# Mutating a helical minibinder against a Bifidobacterium MIP18 family-like protein

The binder covered a surface made mostly of loops, with an acidic turn, a threonine-containing stretch, and aromatic and aliphatic side chains from loops and nearby helices. The target was the MIP18 family-like domain-containing protein of Bifidobacterium gallicum.

Target sequence: MKAIDDIGRATAEDVKEALHQVIDPELGIDVVDLGLVYGIEIDELGRAILTMTLTTPACPLTDLIEDECATTLAGLVEEFRIDWTWTPRWTVNNITPEGREQLAAIGFNLDALPRY

Starting 73-residue minibinder: SSAAAERALRALFERHKAAVAYLRKVADKNDPEVQRLLRILEERLSKPMPNPVALEIYSLTIEYLADKVRARQ

Predicted starting complex, target first:
């Protein structure tokens, strides 16, 4: 499937693929591979509703992610909204295999840690 | 609350800096994995407070190092 269907509306999968461009500036790893995206819905008006998390409601990172999403999703969706949630609680087990590889490349080998 | 969450993160960040400083003093200078992780943590914690996702990864790494140091004593 192309990133945009033949009638010009992005799918949830198109949005997820675009979110790989939204990077945590501390880790240099995208929000999808960090396991921060719990869900994506596209409504009948082409508006994206992103369910996302962090370990705690820290204001500076949420503002940064919202700004990055605005840039990344511009022209892909009519509007977007981030519904922040803390349930279920994020853990390092949410990180994708690709995210784990990137963490290992910067020195954090999660597979070597005895917990989680 | 947001203010309480930020105070908790800042307290955790300060505890991490102190823990890494202590581990630097007591860790085996000849253990390459320990020395590598200490260098990474020292660099990351010398900057402004990391975001909460990064802090969680640093917490797990510090706990791992502390366990390794304790096991050698």

Binder helix 3 and the loop before it made most of the starting contacts, with helices 1 and 2 adding others. All structures were computed, and every effect on binding was inferred from a model's assessment of the interface rather than measured. Each variant was compared with its parent, the best design up to that point.

## 1. R24K

R24K left predicted binding unchanged. Neither arginine nor lysine at this helix 1 position made lasting contact with the target, and the positive charge was preserved. The parent stayed.

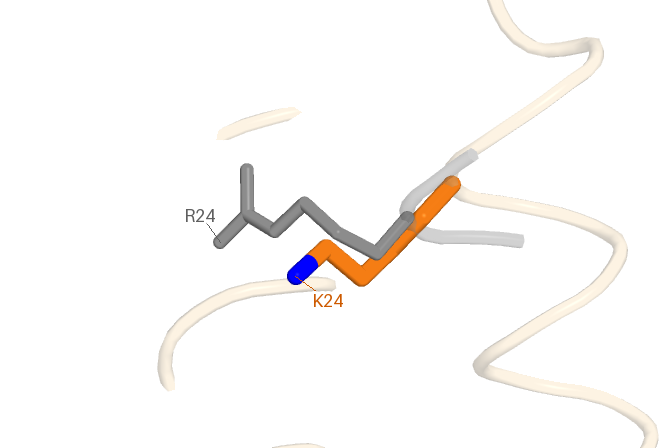
R24K, with the old side chain gray and the new one orange; target residues, blue in close-ups, are too distant to appear here. Throughout, dashed lines are the polar contacts of just the one model drawn; some don't hold up in repeat predictions, and the text doesn't count them.

## 2. D67E

D67E was predicted to be tolerated, without benefit, and was not kept. It lengthened an acidic side chain on helix 3 that did not consistently reach the target in either form.

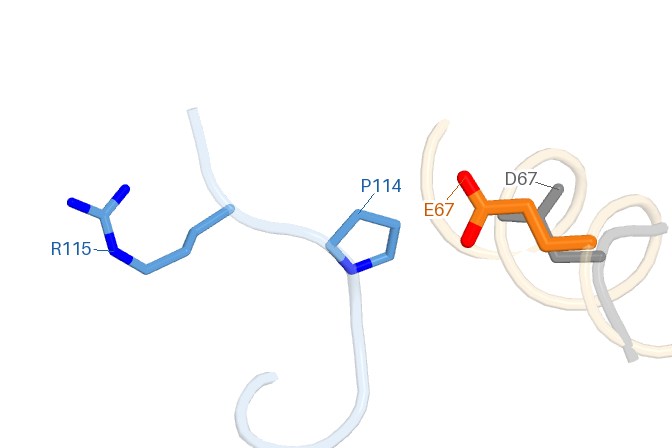
D67E, with target Pro114 and Arg115.

## 3. L9Q and V53I

With L9Q and V53I, the modelled interface improved, and this variant became the parent. On helix 1, Gln9 rested against target Thr56 as leucine had. On helix 3, Ile53 kept valine's contacts with target Leu36 and Trp90 and also reached Leu34 and Leu54, suggesting that its extra carbon filled a hydrophobic pocket better. Binder Asn51 also gained a backbone hydrogen bond to target Glu26. This variant alone could not apportion the credit.

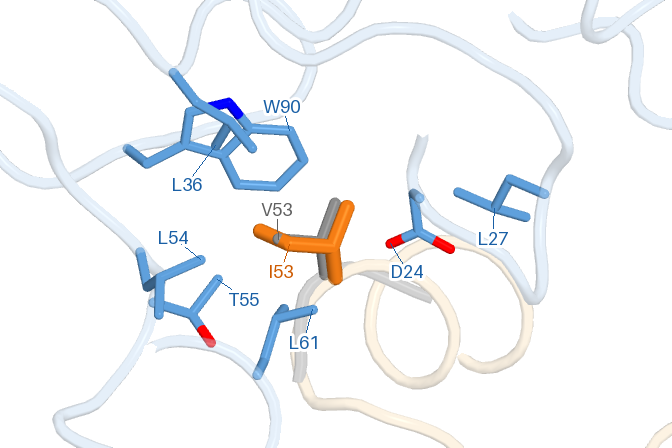
V53I, with target residues including Leu36, Leu54 and Trp90.

## 4. I53V

The reversion I53V reduced predicted binding. Valine lost target Leu34 and Leu54 while binder Gln9 remained in place, which isolated a contribution from isoleucine, probably through fuller packing. Ile53 stayed.

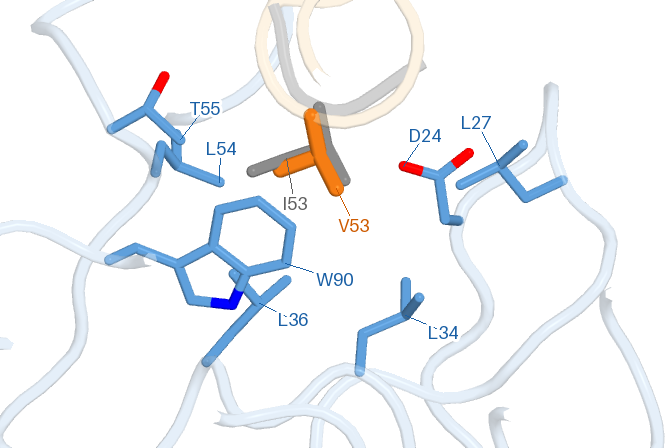
I53V, with target residues including Leu34, Leu36, Leu54 and Trp90.

## 5. I40L and R44L

Together, I40L and R44L on helix 2 were predicted to be severely damaging and were discarded. Leu40 still lay against target Gly107 and Phe108. Leu44 kept its contact with Phe108 but could not replace arginine's hydrogen bond to the target Glu26 backbone. Binder Asn51 and Tyr58 lost their hydrogen bonds to Glu26 too. That disrupted network was a plausible cause, although the two mutations were not separated.

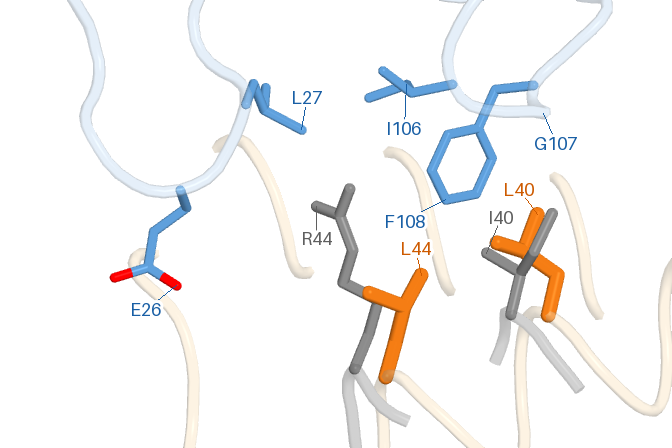
I40L and R44L, with target residues including Glu26, Gly107 and Phe108.

## 6. Y58F

Y58F made the design less likely to bind, by the model. On helix 3, phenylalanine still met target Phe108 but lost tyrosine's hydrogen bond and packing with Glu26, and the backbone bond from binder Asn51 also disappeared. The hydroxyl therefore seemed useful, and Tyr58 was retained.

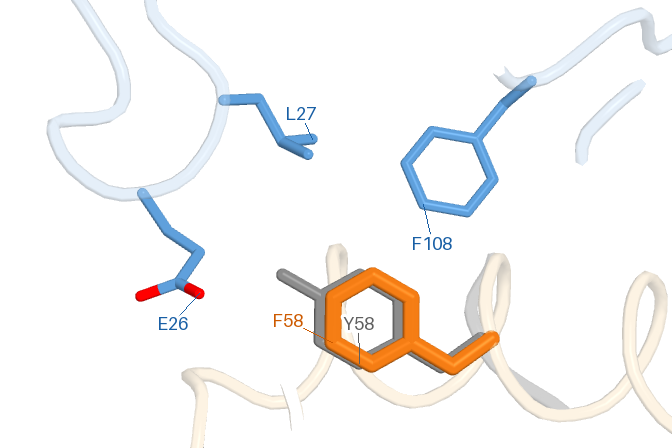
Y58F, with target Glu26, Leu27 and Phe108.

## 7. N51M and Y58F

Combining N51M with Y58F sharply reduced predicted binding, and neither was kept. In the binder loop, Met51 traded hydrogen bonds with target Asp24 and Glu26 for nonpolar contacts with Pro25 and Leu64, while keeping Leu61. Binder Phe58 again lost Glu26, and Ile53 and Ile57 shed some packing. The larger drop than with Y58F alone suggested an added cost from methionine here, despite a new salt bridge from binder Arg44 to Glu26.

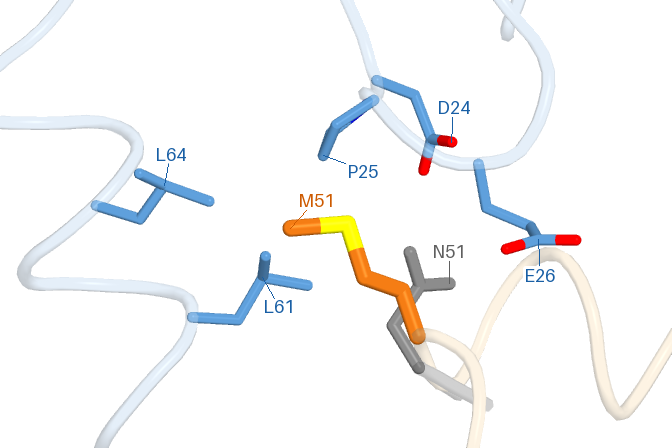
N51M, with target Asp24, Pro25, Glu26, Leu61 and Leu64.

## 8. N51F

Predicted binding was about the same with N51F, so the parent stood. Phenylalanine gave up asparagine's hydrogen bonds and sat against target Pro25 and Leu61. Nonpolar packing may have offset the lost bonds, or they may have contributed little.

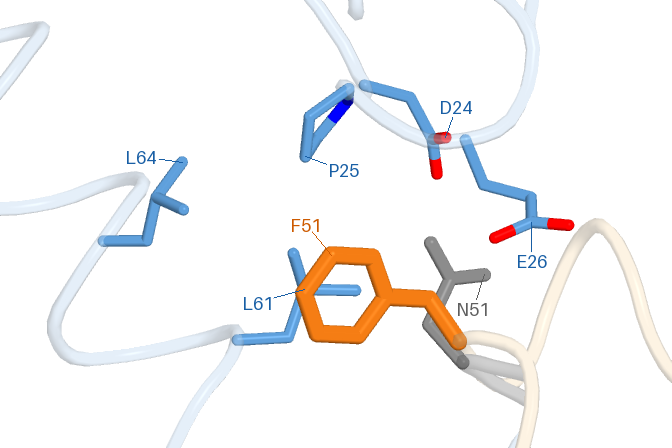
N51F, with target residues including Asp24, Pro25 and Leu61.

## 9. N51D

N51D was predicted to be advantageous and was carried forward. Aspartate kept the contact with target Leu61, but lost asparagine's hydrogen bonds and put a negative charge near target Asp24, normally a liability. Meanwhile, binder Arg44 gained a salt bridge to target Glu26. That may have helped, but the contacts did not fully explain the gain.

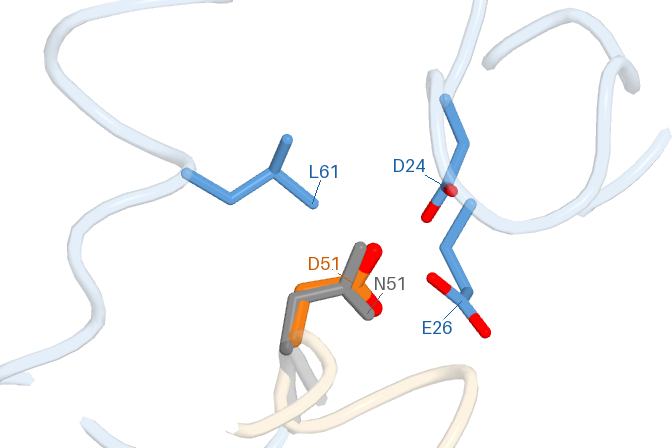
N51D, with target Asp24, Glu26 and Leu61.

## 10. R44M

The modelled interface deteriorated with R44M. Arginine had held target Glu26 through a salt bridge and a hydrogen bond to its backbone, whereas methionine only grazed Glu26 and Phe108. This suggested that a long nonpolar chain could not replace arginine's polar tip. Arg44 stayed.

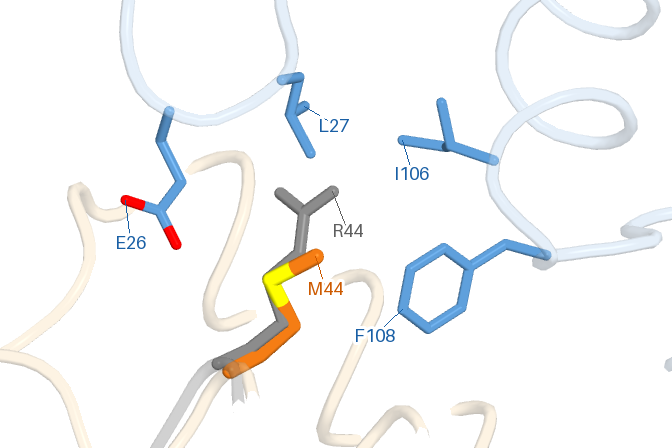
R44M, with target Glu26, Leu27, Ile106 and Phe108.

## 11. Q9Y and D51N

Q9Y with D51N reduced predicted binding, and both were dropped. Tyr9 lost glutamine's contact with target Thr56. Asn51 recovered its hydrogen bonds to target Asp24 and Glu26, but the binder's Arg44 salt bridge vanished. Undoing N51D could have accounted for the decline, leaving the effect of tyrosine uncertain.

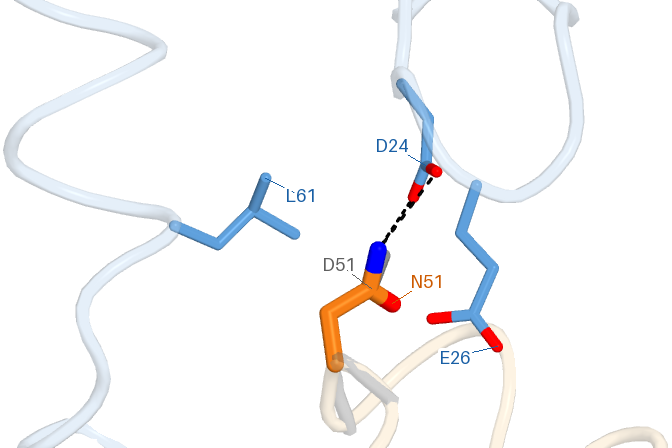
D51N, with target Asp24, Glu26 and Leu61.

## 12. P48G

P48G was neutral for predicted binding and was not adopted. Neither residue at this loop position engaged the target steadily. Binder Arg44 lost its salt bridge and Pro50 its packing with target Glu26, at no evident cost, so the bridge alone probably did not decide outcomes.

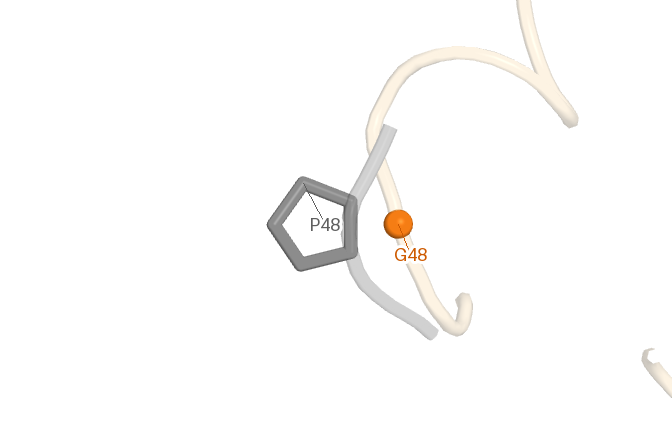
P48G, with no target residue near enough to draw.

## 13. P50Y and P52D

The pair P50Y and P52D left predicted binding essentially unchanged. Loop position 50 switched from target Glu26 to Pro60. At the start of helix 3, Asp52 hydrogen-bonded to target Thr55 and Thr56, where proline had simply leaned on Thr56. The cost of stripping water from a carboxylate, or binder Asp51's lost contact with target Leu61, may have cancelled any gain. Both prolines stayed.

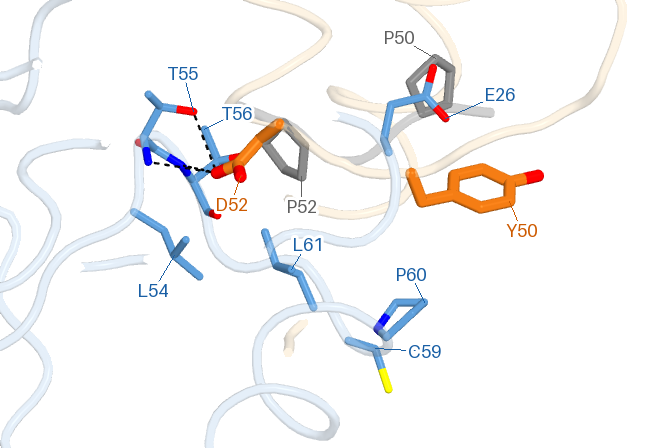
P50Y and P52D, with target residues including Glu26, Thr55, Thr56 and Pro60.

## 14. H16D

H16D made the design more likely to bind, by the model, and this variant became the parent. Neither histidine nor aspartate at this helix 1 position held a stable contact with the target, and binder Ile57 lost its packing against target Leu27. The contacts did not explain the gain; an effect on overall charge or helix arrangement was possible.

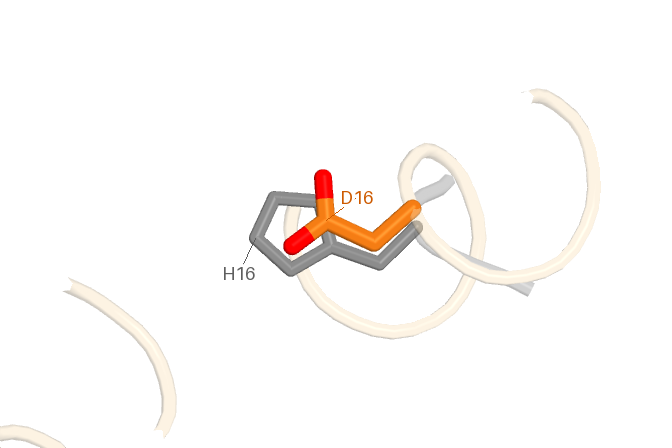
H16D, with no target residue close enough to show.

## 15. L41Q

L41Q was predicted to be highly damaging and was rejected. Both side chains only brushed target Phe108, yet their helix 2 neighbours suffered: binder Arg36 and Ile40 lost target Gly107, and Arg44 lost its bond to the target Glu26 backbone. Leucine may have held the helix in position through hydrophobic packing that glutamine could not supply.

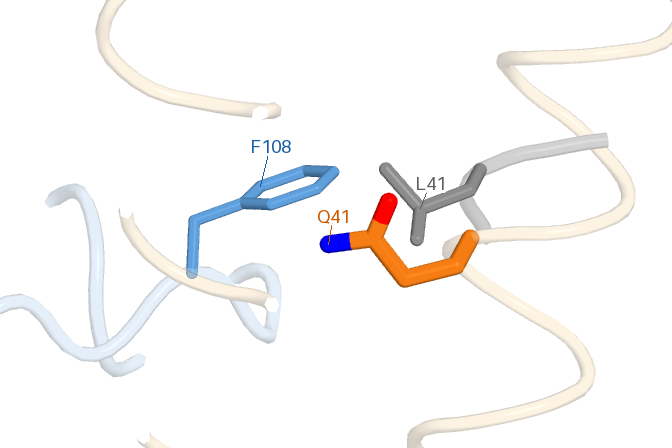
L41Q, with target Phe108.

## 16. D51E

With D51E, predicted binding fell, so Asp51 remained. Glutamate kept target Leu61 and added a backbone hydrogen bond to Glu26, but its charge now lay near both Asp24 and Glu26. Binder Arg44 lost its salt bridge, and Ile53 lost target Leu34 and Leu54. The longer acid probably fitted this acidic turn less well.

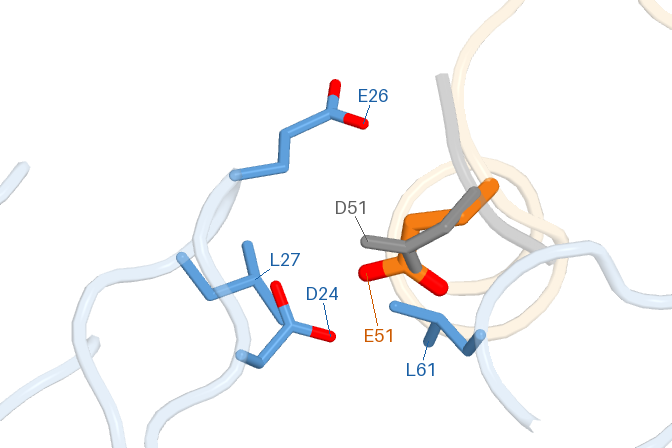
D51E, with target Asp24, Glu26, Leu27 and Leu61.

## 17. P50R and I57M

Under P50R and I57M, the modelled interface deteriorated greatly, and the parent was kept. Position 50 exchanged a glancing contact with target Glu26 for one with Leu61, which binder Asp51 lost. On helix 3, Met57 retained target Leu103 but reached Leu110 instead of Phe108. A looser loop or the loss of branched packing could have been responsible.

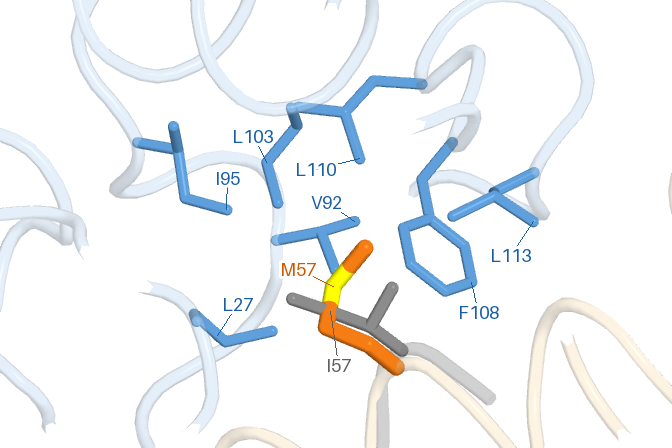
I57M, with target residues including Leu103, Phe108 and Leu110.

## 18. I40M and D51H

I40M plus D51H made binding far less likely, by the model, and neither was retained. Met40 preserved contacts with target Gly107 and Phe108, while His51 replaced the like-charge pairing at target Asp24 with a hydrogen bond. However, binder Arg36 lost its bond to Gly107 and Arg44 its salt bridge. Either mutation may have unsettled these neighbours.

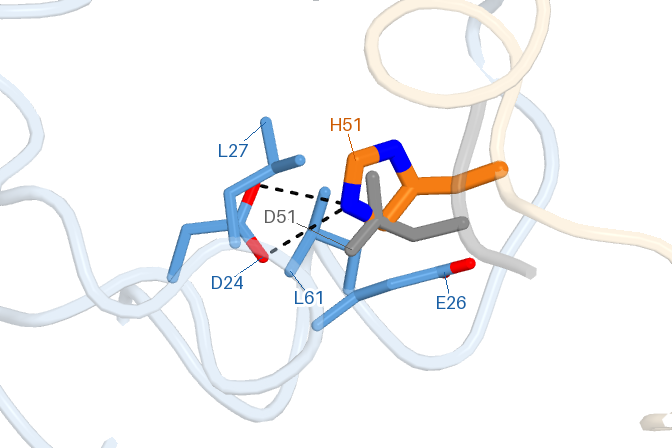
D51H, with target Asp24, Glu26, Leu27 and Leu61.

## 19. A54W

A54W strongly reduced predicted binding and was discarded. On helix 3, alanine had nestled against target Glu26 and Leu27. Tryptophan additionally reached target Leu103, Ile106 and Phe108 and hydrogen-bonded to the Glu26 backbone, while binder Arg44 lost its own bond there and its salt bridge. The bulky ring probably displaced the arginine.

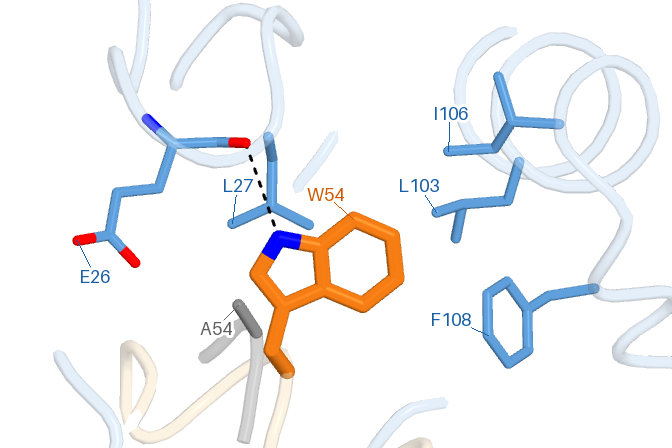
A54W, with target Glu26, Leu27, Leu103, Ile106 and Phe108.

## The final design and what the target wants

The best design was variant 14, carrying L9Q, H16D, N51D and V53I. Its predicted binding was much improved over the start, and its interface was modelled with confidence.

Final sequence: SSAAAERAQRALFERDKAAVAYLRKVADKNDPEVQRLLRILEERLSKPMPDPIALEIYSLTIEYLADKVRARQ

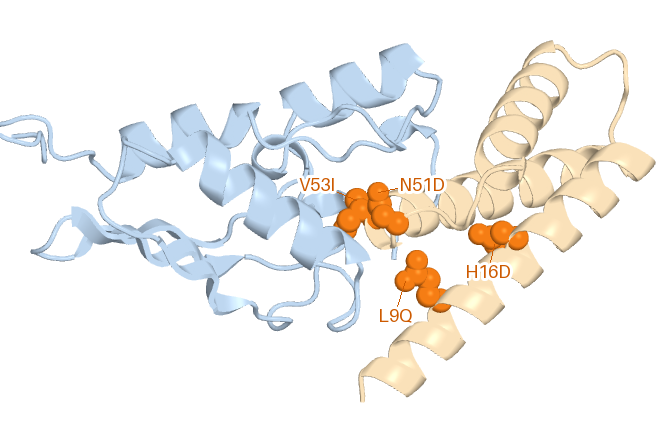
The final complex, with the target pale blue, the binder pale orange and side chains that differ from the start as orange spheres.

The predictions favored a hydrophobic face on binder helix 3, with Ile53 filling the pocket of target Leu34, Leu36, Leu54 and Trp90, and binder Ile57 lying against target Leu103 and Phe108. Around target Glu26, they favored hydrogen bond donors at binder Arg44 and Tyr58, a small residue at 54, and the short acid aspartate at 51. Binder Leu41 appeared to support the contacts of Arg36 and Ile40 with target Gly107, while binder Asp16 helped for reasons that remained unclear.

The predictions disfavored nonpolar replacements at binder positions 44 and 58, valine at 53, glutamine at 41, a longer acid at 51 and a bulky ring at 54. Extra contacts were no guarantee of better predicted binding, particularly when they disturbed the existing hold on target Glu26.